Target, an acylphosphatase from Bacteroidota: MAQRSVHIIVTGRVQGVGYRWFVTQKAADYKITGWVRNLPDQNIEIVAHGTKPDMEVFIDWVKIGPTRARVLSVSVSDFVTESIPDSFSVR

Starting nanobody (VHH): EVQLVESGGGTVQPGGSLRLSCEVSGTGFSISSMGWDRQAPGKQRELVATITSRGRTLYADSVKGRFAISRDKDKNTVYLEMNNLKPEDTAVYYCDVIIKLANKDTWDRSWGQGTQVTVSS

Here is the predicted structure of the unmutated complex.
Amino acid sequence: MAQRSVHIIVTGRVQGVGYRWFVTQKAADYKITGWVRNLPDQNIEIVAHGTKPDMEVFIDWVKIGPTRARVLSVSVSDFVTESIPDSFSVR
Amino acid sequence: EVQLVESGGGTVQPGGSLRLSCEVSGTGFSISSMGWDRQAPGKQRELVATITSRGRTLYADSVKGRFAISRDKDKNTVYLEMNNLKPEDTAVYYCDVIIKLANKDTWDRSWGQGTQVTVSS
Repeated sequence: MAQRSVHIIVTGRVQGVGYRWFVTQKAADYKITGWVRNLPDQNIEIVAHGTKPDMEVFIDWVKIGPTRARVLSVSVSDFVTESIPDSFSVR
Repeated sequence: EVQLVESGGGTVQPGGSLRLSCEVSGTGFSISSMGWDRQAPGKQRELVATITSRGRTLYADSVKGRFAISRDKDKNTVYLEMNNLKPEDTAVYYCDVIIKLANKDTWDRSWGQGTQVTVSS
């Protein structure tokens, strides 16, 4: 299956609400590798790698977030890399 | 320009049923997830149910087994079938959609103006 790598910025009430844990769980469910972190501006940054179909489902969940979060906006940008990690971590 | 129009609210007795619908109309947009929030008087707005572009569903614990969300992609319409309604379900219900406008590079959440559901005891 074709691989896809994406850089995602998530905006809203998304820190301190279990968002990074939620993302790690969805990454495990859909075999996504990469990382998630809090940004100083209260946004969330995600770098994710996976197959195209799994990535589409993963991104759908990123847009929704956990019930305590209020996701207002999501930016998704594709990029090309040869360096794909074998796990998903919180930075 | 995008418009969200909710319908189907009303007053019912406990144990009754209602079906909400929300149509997203206009041009120059894509839709990802669609769903429903609610807000009871004096309470914070809460998620009720959401359905993804691929058909996966998420429900609040308080409505699992009683409410069913579905969507019609051809009509850009989301439905909420509410069964076994309780006084605690009384709230304004808001259509809640994630939209990408053709001239933007982000997916943004948008809400409708709401429809009242009242379950009288």

The site spanned a target helix carrying Glu56, Asp60, Trp61, Lys63 and Ile64, a loop bearing Arg70, and the strand that follows. The binder's CDR1 and CDR2 met the helix, while CDR3 paired with the strand through backbone hydrogen bonds. Numbering is sequential along each chain, and all mutations are in the binder. Every structure and change in binding described here was predicted by computation, not measured.

The first variant was Ile98→Leu, at a CDR3 residue that rested against target Lys63. It ranked better than the start and was kept. Leucine held the same contact, and binder Trp107 gained a backbone hydrogen bond to target Ser73. Moving the side-chain branch away from the backbone may have helped CDR3 settle against the strand.

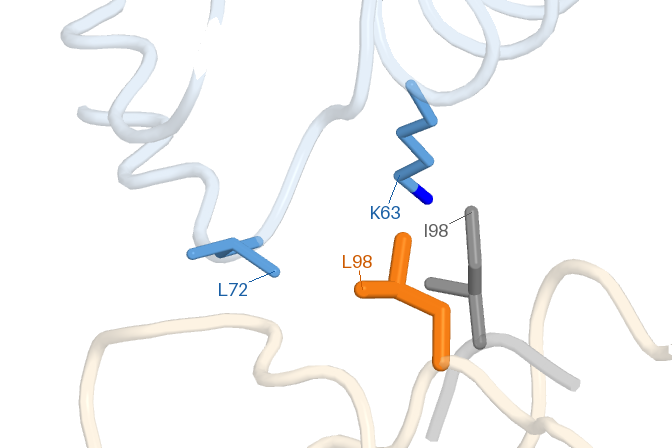
Ile98→Leu beside target Lys63 and Leu72, with the old side chain gray, the new one orange and target residues blue. Throughout, dashed lines are the polar contacts of just the one model drawn; the discussion ignores those that don't recur across predictions.

Asp105→Asn removed a charge from a CDR3 residue that only grazed target Ser75 and Val76. The ranking was essentially unchanged, and the mutation was set aside. Asparagine brushed the same residues just as lightly.

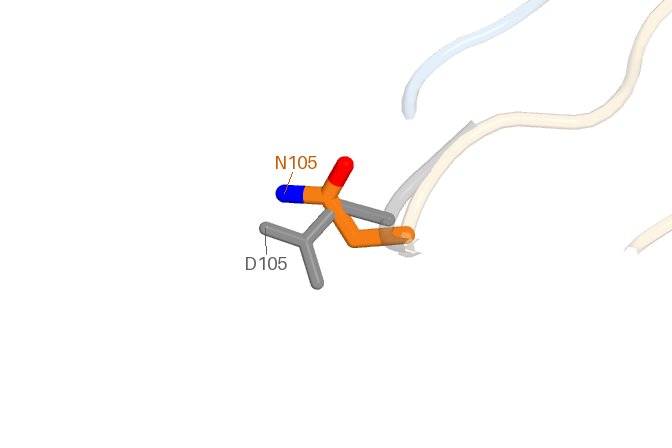
Close-up of Asp105→Asn.

Asp105→Gly was paired with Trp107→Phe. The tryptophan lay against target Lys63 and made backbone hydrogen bonds to target Ser73 and Val74. This variant ranked far worse and was dropped. Glycine made no lasting contact, phenylalanine lost the bond to target Ser73, and binder Arg54 lost its salt bridge to target Asp60. A smaller ring, a more flexible backbone or both may have loosened CDR3.

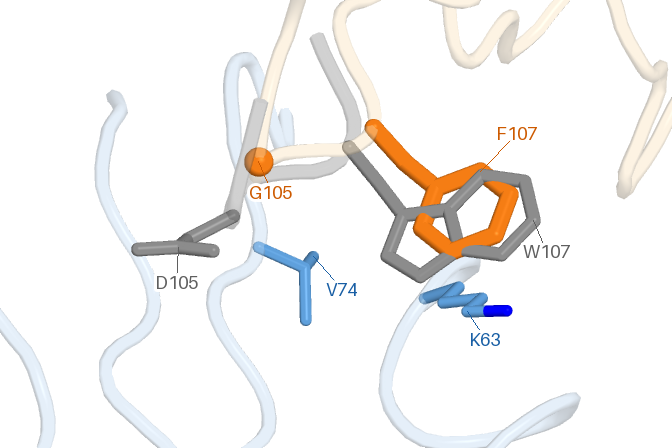
Trp107→Phe and Asp105→Gly, with target Lys63 and Val74.

Next came Thr52→Tyr, Asp96→Asn, Asp105→Glu and Arg109→Phe. Thr52 touched target Ile64, and Asp96 formed a salt bridge with target Arg70. Arg109 hydrogen-bonded to the target backbone at Lys63, Val71 and Leu72, despite lying near the positive Arg70. The combination ranked far worse and was discarded. It could not be placed reliably on the target. Phenylalanine cannot supply arginine's side-chain hydrogen bonds, one possible cause among several.

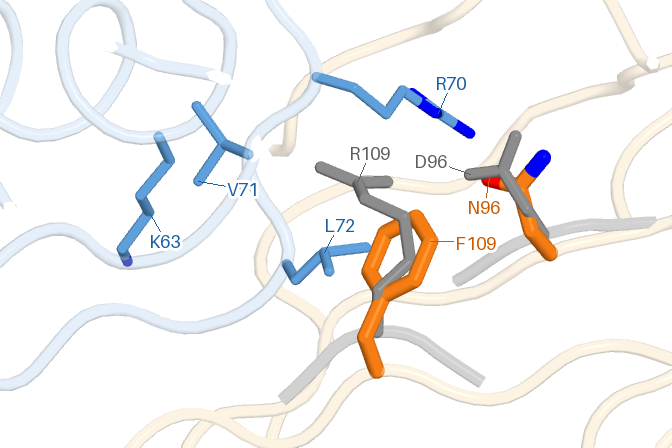
Arg109→Phe and Asp96→Asn laid onto the earlier design's pose, with target Lys63, Arg70, Val71 and Leu72.

Leu98→Trp and Arg109→Tyr put aromatic rings in place of the leucine on target Lys63 and the arginine bonded to the target backbone. The pair ranked far worse and was not kept. No dependable binding arrangement emerged. Crowding at position 98 or loss of arginine's hydrogen bonds could have been responsible.

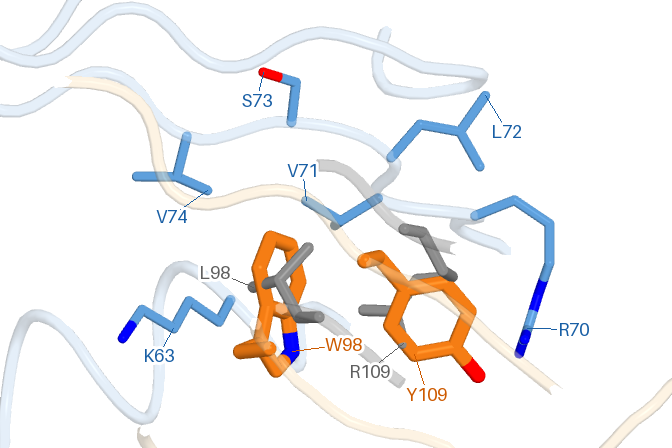
Arg109→Tyr and Leu98→Trp, with target Lys63 and Arg70 through Val74.

Another variant combined Arg54→Asn, Asp96→Gln, Leu98→Tyr and Arg109→Asp. Arg54, in CDR2, formed salt bridges with target Glu56 and Asp60, while the other three worked around target Lys63 and Arg70. It ranked far worse and was abandoned. Its position on the target was uncertain. An acid at 109 might seem suited to target Arg70, but any such benefit apparently could not offset the losses.

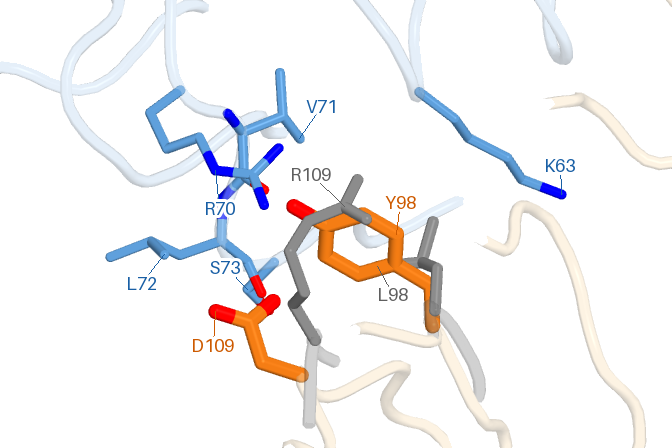
Arg109→Asp and Leu98→Tyr laid onto the earlier design's pose, with target Lys63 and Arg70 through Ser73.

Arg54→Phe, Leu58→Asp and Asp108→Glu replaced the salt-bridging arginine, a leucine against target Thr67 and an aspartate hydrogen-bonded to target Ser73. Ranking far worse, the variant was dropped. Phenylalanine lay on target Glu56 and Val57 without salt bridges, the new acids made only glancing contact, and binder Trp107 lost its bond to target Ser73. Removing a positive charge from the acidic part of the helix probably contributed.

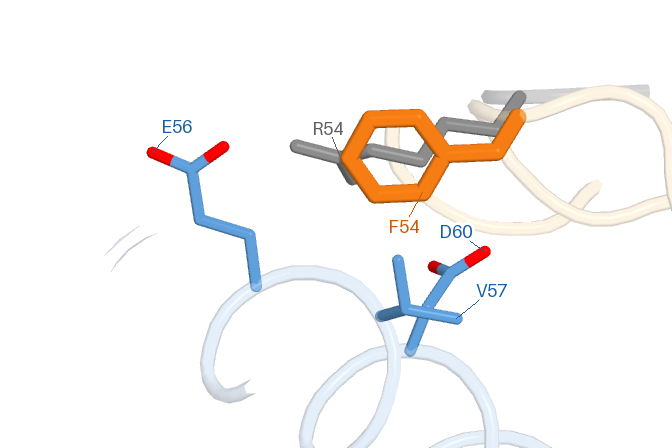
Arg54→Phe, with target Glu56, Val57 and Asp60.

Ser33→Leu, at a CDR1 position then lacking steady contact, was tried with Asp105→Asn at the edge of the target strand. Together they ranked better, and both were carried forward. Leu33 packed against target Lys63 and Ile64, while Asn105 paired its backbone with target Val76 and hydrogen-bonded to target Ser77. Binder Thr50, Thr52 and Leu58 lost packing contacts, and binder Arg45 approached the like-charged target Arg70. Since Asn105 alone had changed little, the gain probably depended on leucine's nonpolar bulk, by itself or with the longer strand pairing.

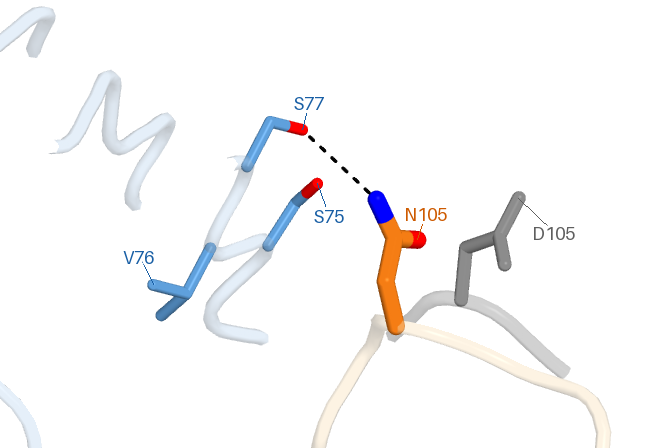
Asp105→Asn, with target Ser75, Val76 and Ser77.

Arg56→Ile changed a CDR2 residue lying against target Trp61. It ranked about level with the best design so far and was not adopted. Isoleucine kept that contact, and binder Trp107 picked up a backbone hydrogen bond to target Ser73. The position seemed to need a packing surface more than a charge.

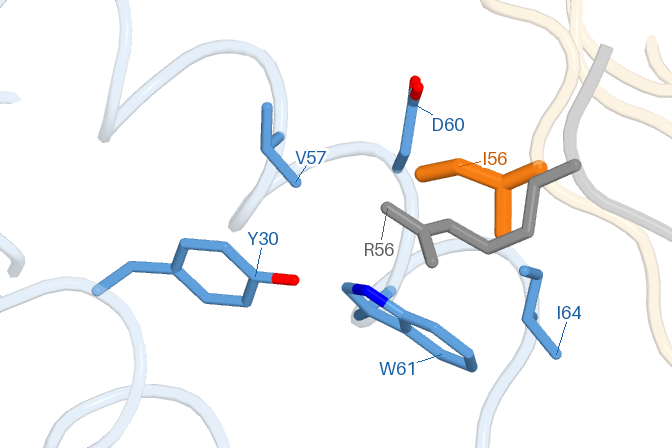
Arg56→Ile, with target Tyr30, Val57, Asp60, Trp61 and Ile64.

Asp108→Ile replaced the aspartate hydrogen-bonded to target Ser73. The ranking hardly moved, so aspartate stayed. Isoleucine only skimmed target Leu72 and Ser73, but binder Thr106 gained a hydrogen bond to target Ser75, perhaps compensating for the lost one.

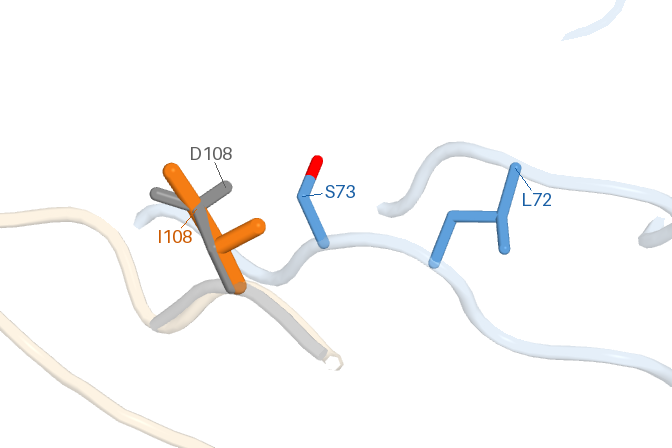
Asp108→Ile, with target Leu72 and Ser73.

Leu33→Glu, Arg54→Asn, Arg56→Ile and Leu98→Gln all faced the target helix, where both leucines touched its Lys63 and the arginines met its acids and Trp61. The set ranked far worse and was rejected. Glu33 retained only target Ile64, and Asn54 traded its salt bridges for a hydrogen bond to target Asp60. Ile56 and Gln98 preserved their packing, with Gln98 also bonding to the backbone of target Lys63. The new hydrogen bonds apparently did not repay the lost charge pairing and nonpolar contact.

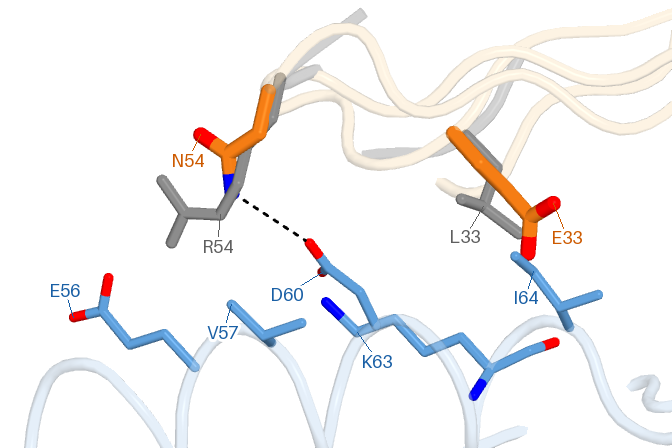
Arg54→Asn and Leu33→Glu, with target Glu56, Asp60, Lys63 and Ile64.

Arg56→Ile and Asp108→Ile were then joined by Asn103→Gly and Asn105→Ile. Asn103 had no stable contact, whereas Asn105 bonded to target Val76 and Ser77. This variant ranked better and became the best design so far. Ile105 kept the backbone bond to target Val76 but lost the other, and Gly103 stayed clear of the target. Ile56 and Ile108 sat as they had singly, and binder Thr106 again bonded to target Ser75. These contacts did not clearly explain the gain, though isoleucine's preference for strands may have helped.

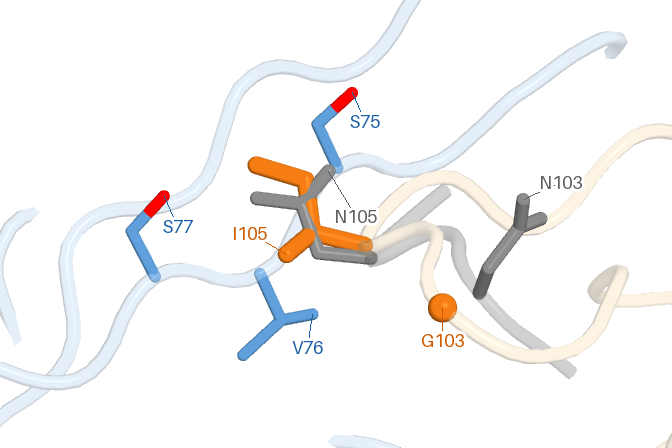
Asn105→Ile and Asn103→Gly, with target Ser75, Val76 and Ser77.

Ser32→Ala, Ile99→Thr and Ala102→Pro followed. Only Ser32 had a steady partner, touching and hydrogen-bonding to target Lys63. The trio ranked better and was retained. Alanine kept the packing without the bond, and the other two remained out of steady contact. In CDR2, Thr52, Ile56 and Leu58 gained packing against target Ile64, Asp60 and Trp61, respectively. Closer seating on the helix or stiffening of CDR3 by proline were plausible reasons, but neither was isolated.

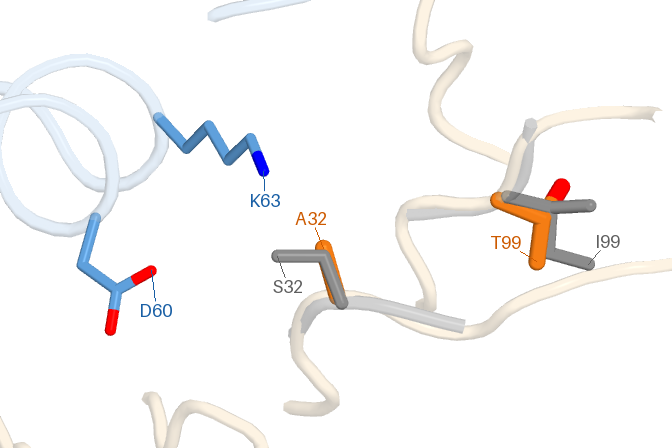
Ser32→Ala and Ile99→Thr, with target Asp60 and Lys63.

Leu98→Ile restored the original residue against target Lys63, while Thr106→Ser trimmed a residue that touched and hydrogen-bonded to target Ser75. The result ranked worse, and neither was kept. Ile98 held its contact, but Ser106 merely brushed the strand. Binder Asp37 lost its salt bridge to target Arg70, and binder Leu58 left target Thr67. The earlier preference for Leu98 suggested a cost from the reversion, possibly compounded by losing threonine's methyl group.

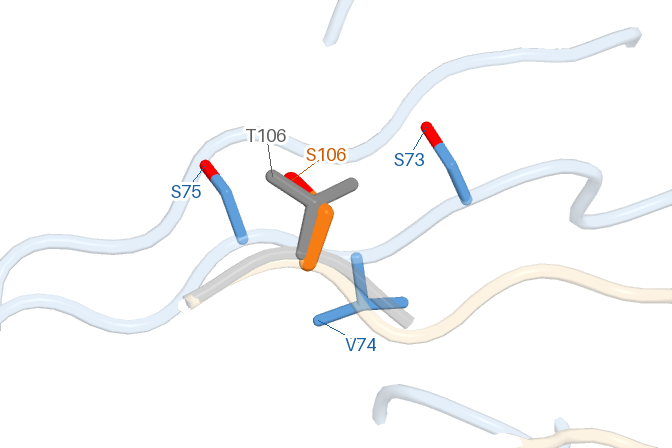
Thr106→Ser, with target Ser73, Val74 and Ser75.

Arg54→Lys and Ile108→Pro altered the residue bridging target Glu56 and Asp60 and one that skimmed target Leu72 and Ser73. They ranked far worse and were discarded. Lysine reached only target Asp60, which lost its contacts with binder Thr52 and Ile56. Proline touched as little as isoleucine had. Lysine's smaller charged group may have been unable to span both acids, and proline may have strained the CDR3 strand.

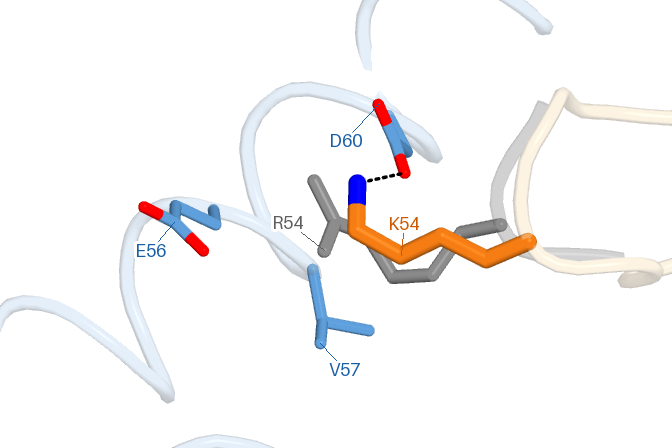
Arg54→Lys, with target Glu56, Val57 and Asp60.

Arg54→His changed the same salt-bridging residue, alongside Ile105→Trp at the position paired with target Val76. This variant ranked worse and was left behind. Histidine touched and hydrogen-bonded to target Asp60 but formed no salt bridge. Tryptophan kept the backbone bond and added contact with target Ser75, while binder Leu58 lost target Trp61 and Thr67. The CDR2 losses probably outweighed anything the larger ring offered.

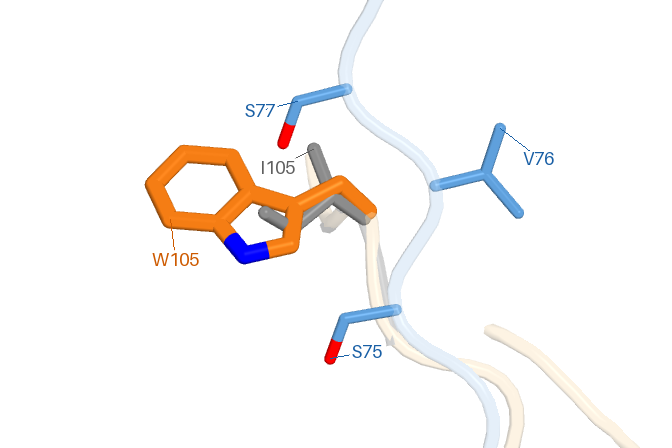
Ile105→Trp, with target Ser75, Val76 and Ser77.

The best design overall carried Ser32→Ala, Ser33→Leu, Arg56→Ile, Ile98→Leu, Ile99→Thr, Ala102→Pro, Asn103→Gly, Asp105→Ile and Asp108→Ile. It ranked far better than the start, with a confidently predicted interface.

Final sequence: EVQLVESGGGTVQPGGSLRLSCEVSGTGFSIALMGWDRQAPGKQRELVATITSRGITLYADSVKGRFAISRDKDKNTVYLEMNNLKPEDTAVYYCDVLTKLPGKITWIRSWGQGTQVTVSS

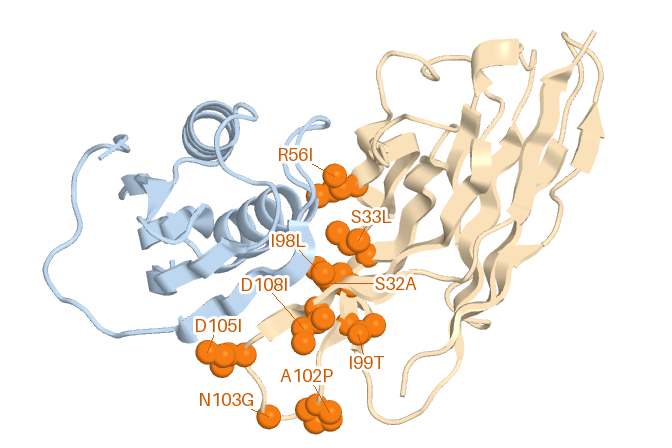
The final complex, with the target pale blue, the binder pale orange and side chains that differ from the start as orange spheres.

The predictions favored a binder that held both the helix and the strand. On the helix, that meant leucines at binder positions 33 and 98, joined by Ala32 and Trp107, around target Lys63, whose long hydrocarbon stem suits nonpolar neighbors. Binder Arg54 spanned target Glu56 and Asp60, while position 56 accepted arginine or isoleucine against target Trp61.

Along the strand, the predictions favored backbone pairing through binder positions 105, 107 and 109, with Thr106 on target Ser75. Binder Arg109 added hydrogen bonds to the target backbone, and binder Asp37 countered target Arg70. Positions 105 and 108 accommodated either polar residues or isoleucine. The changes to avoid, all inferred from combined mutations, were replacing Arg54 or Arg109, shrinking Thr106 or Trp107, and placing acids at 33 or 58, aromatic or polar residues at 98, glycine at 105 or proline at 108.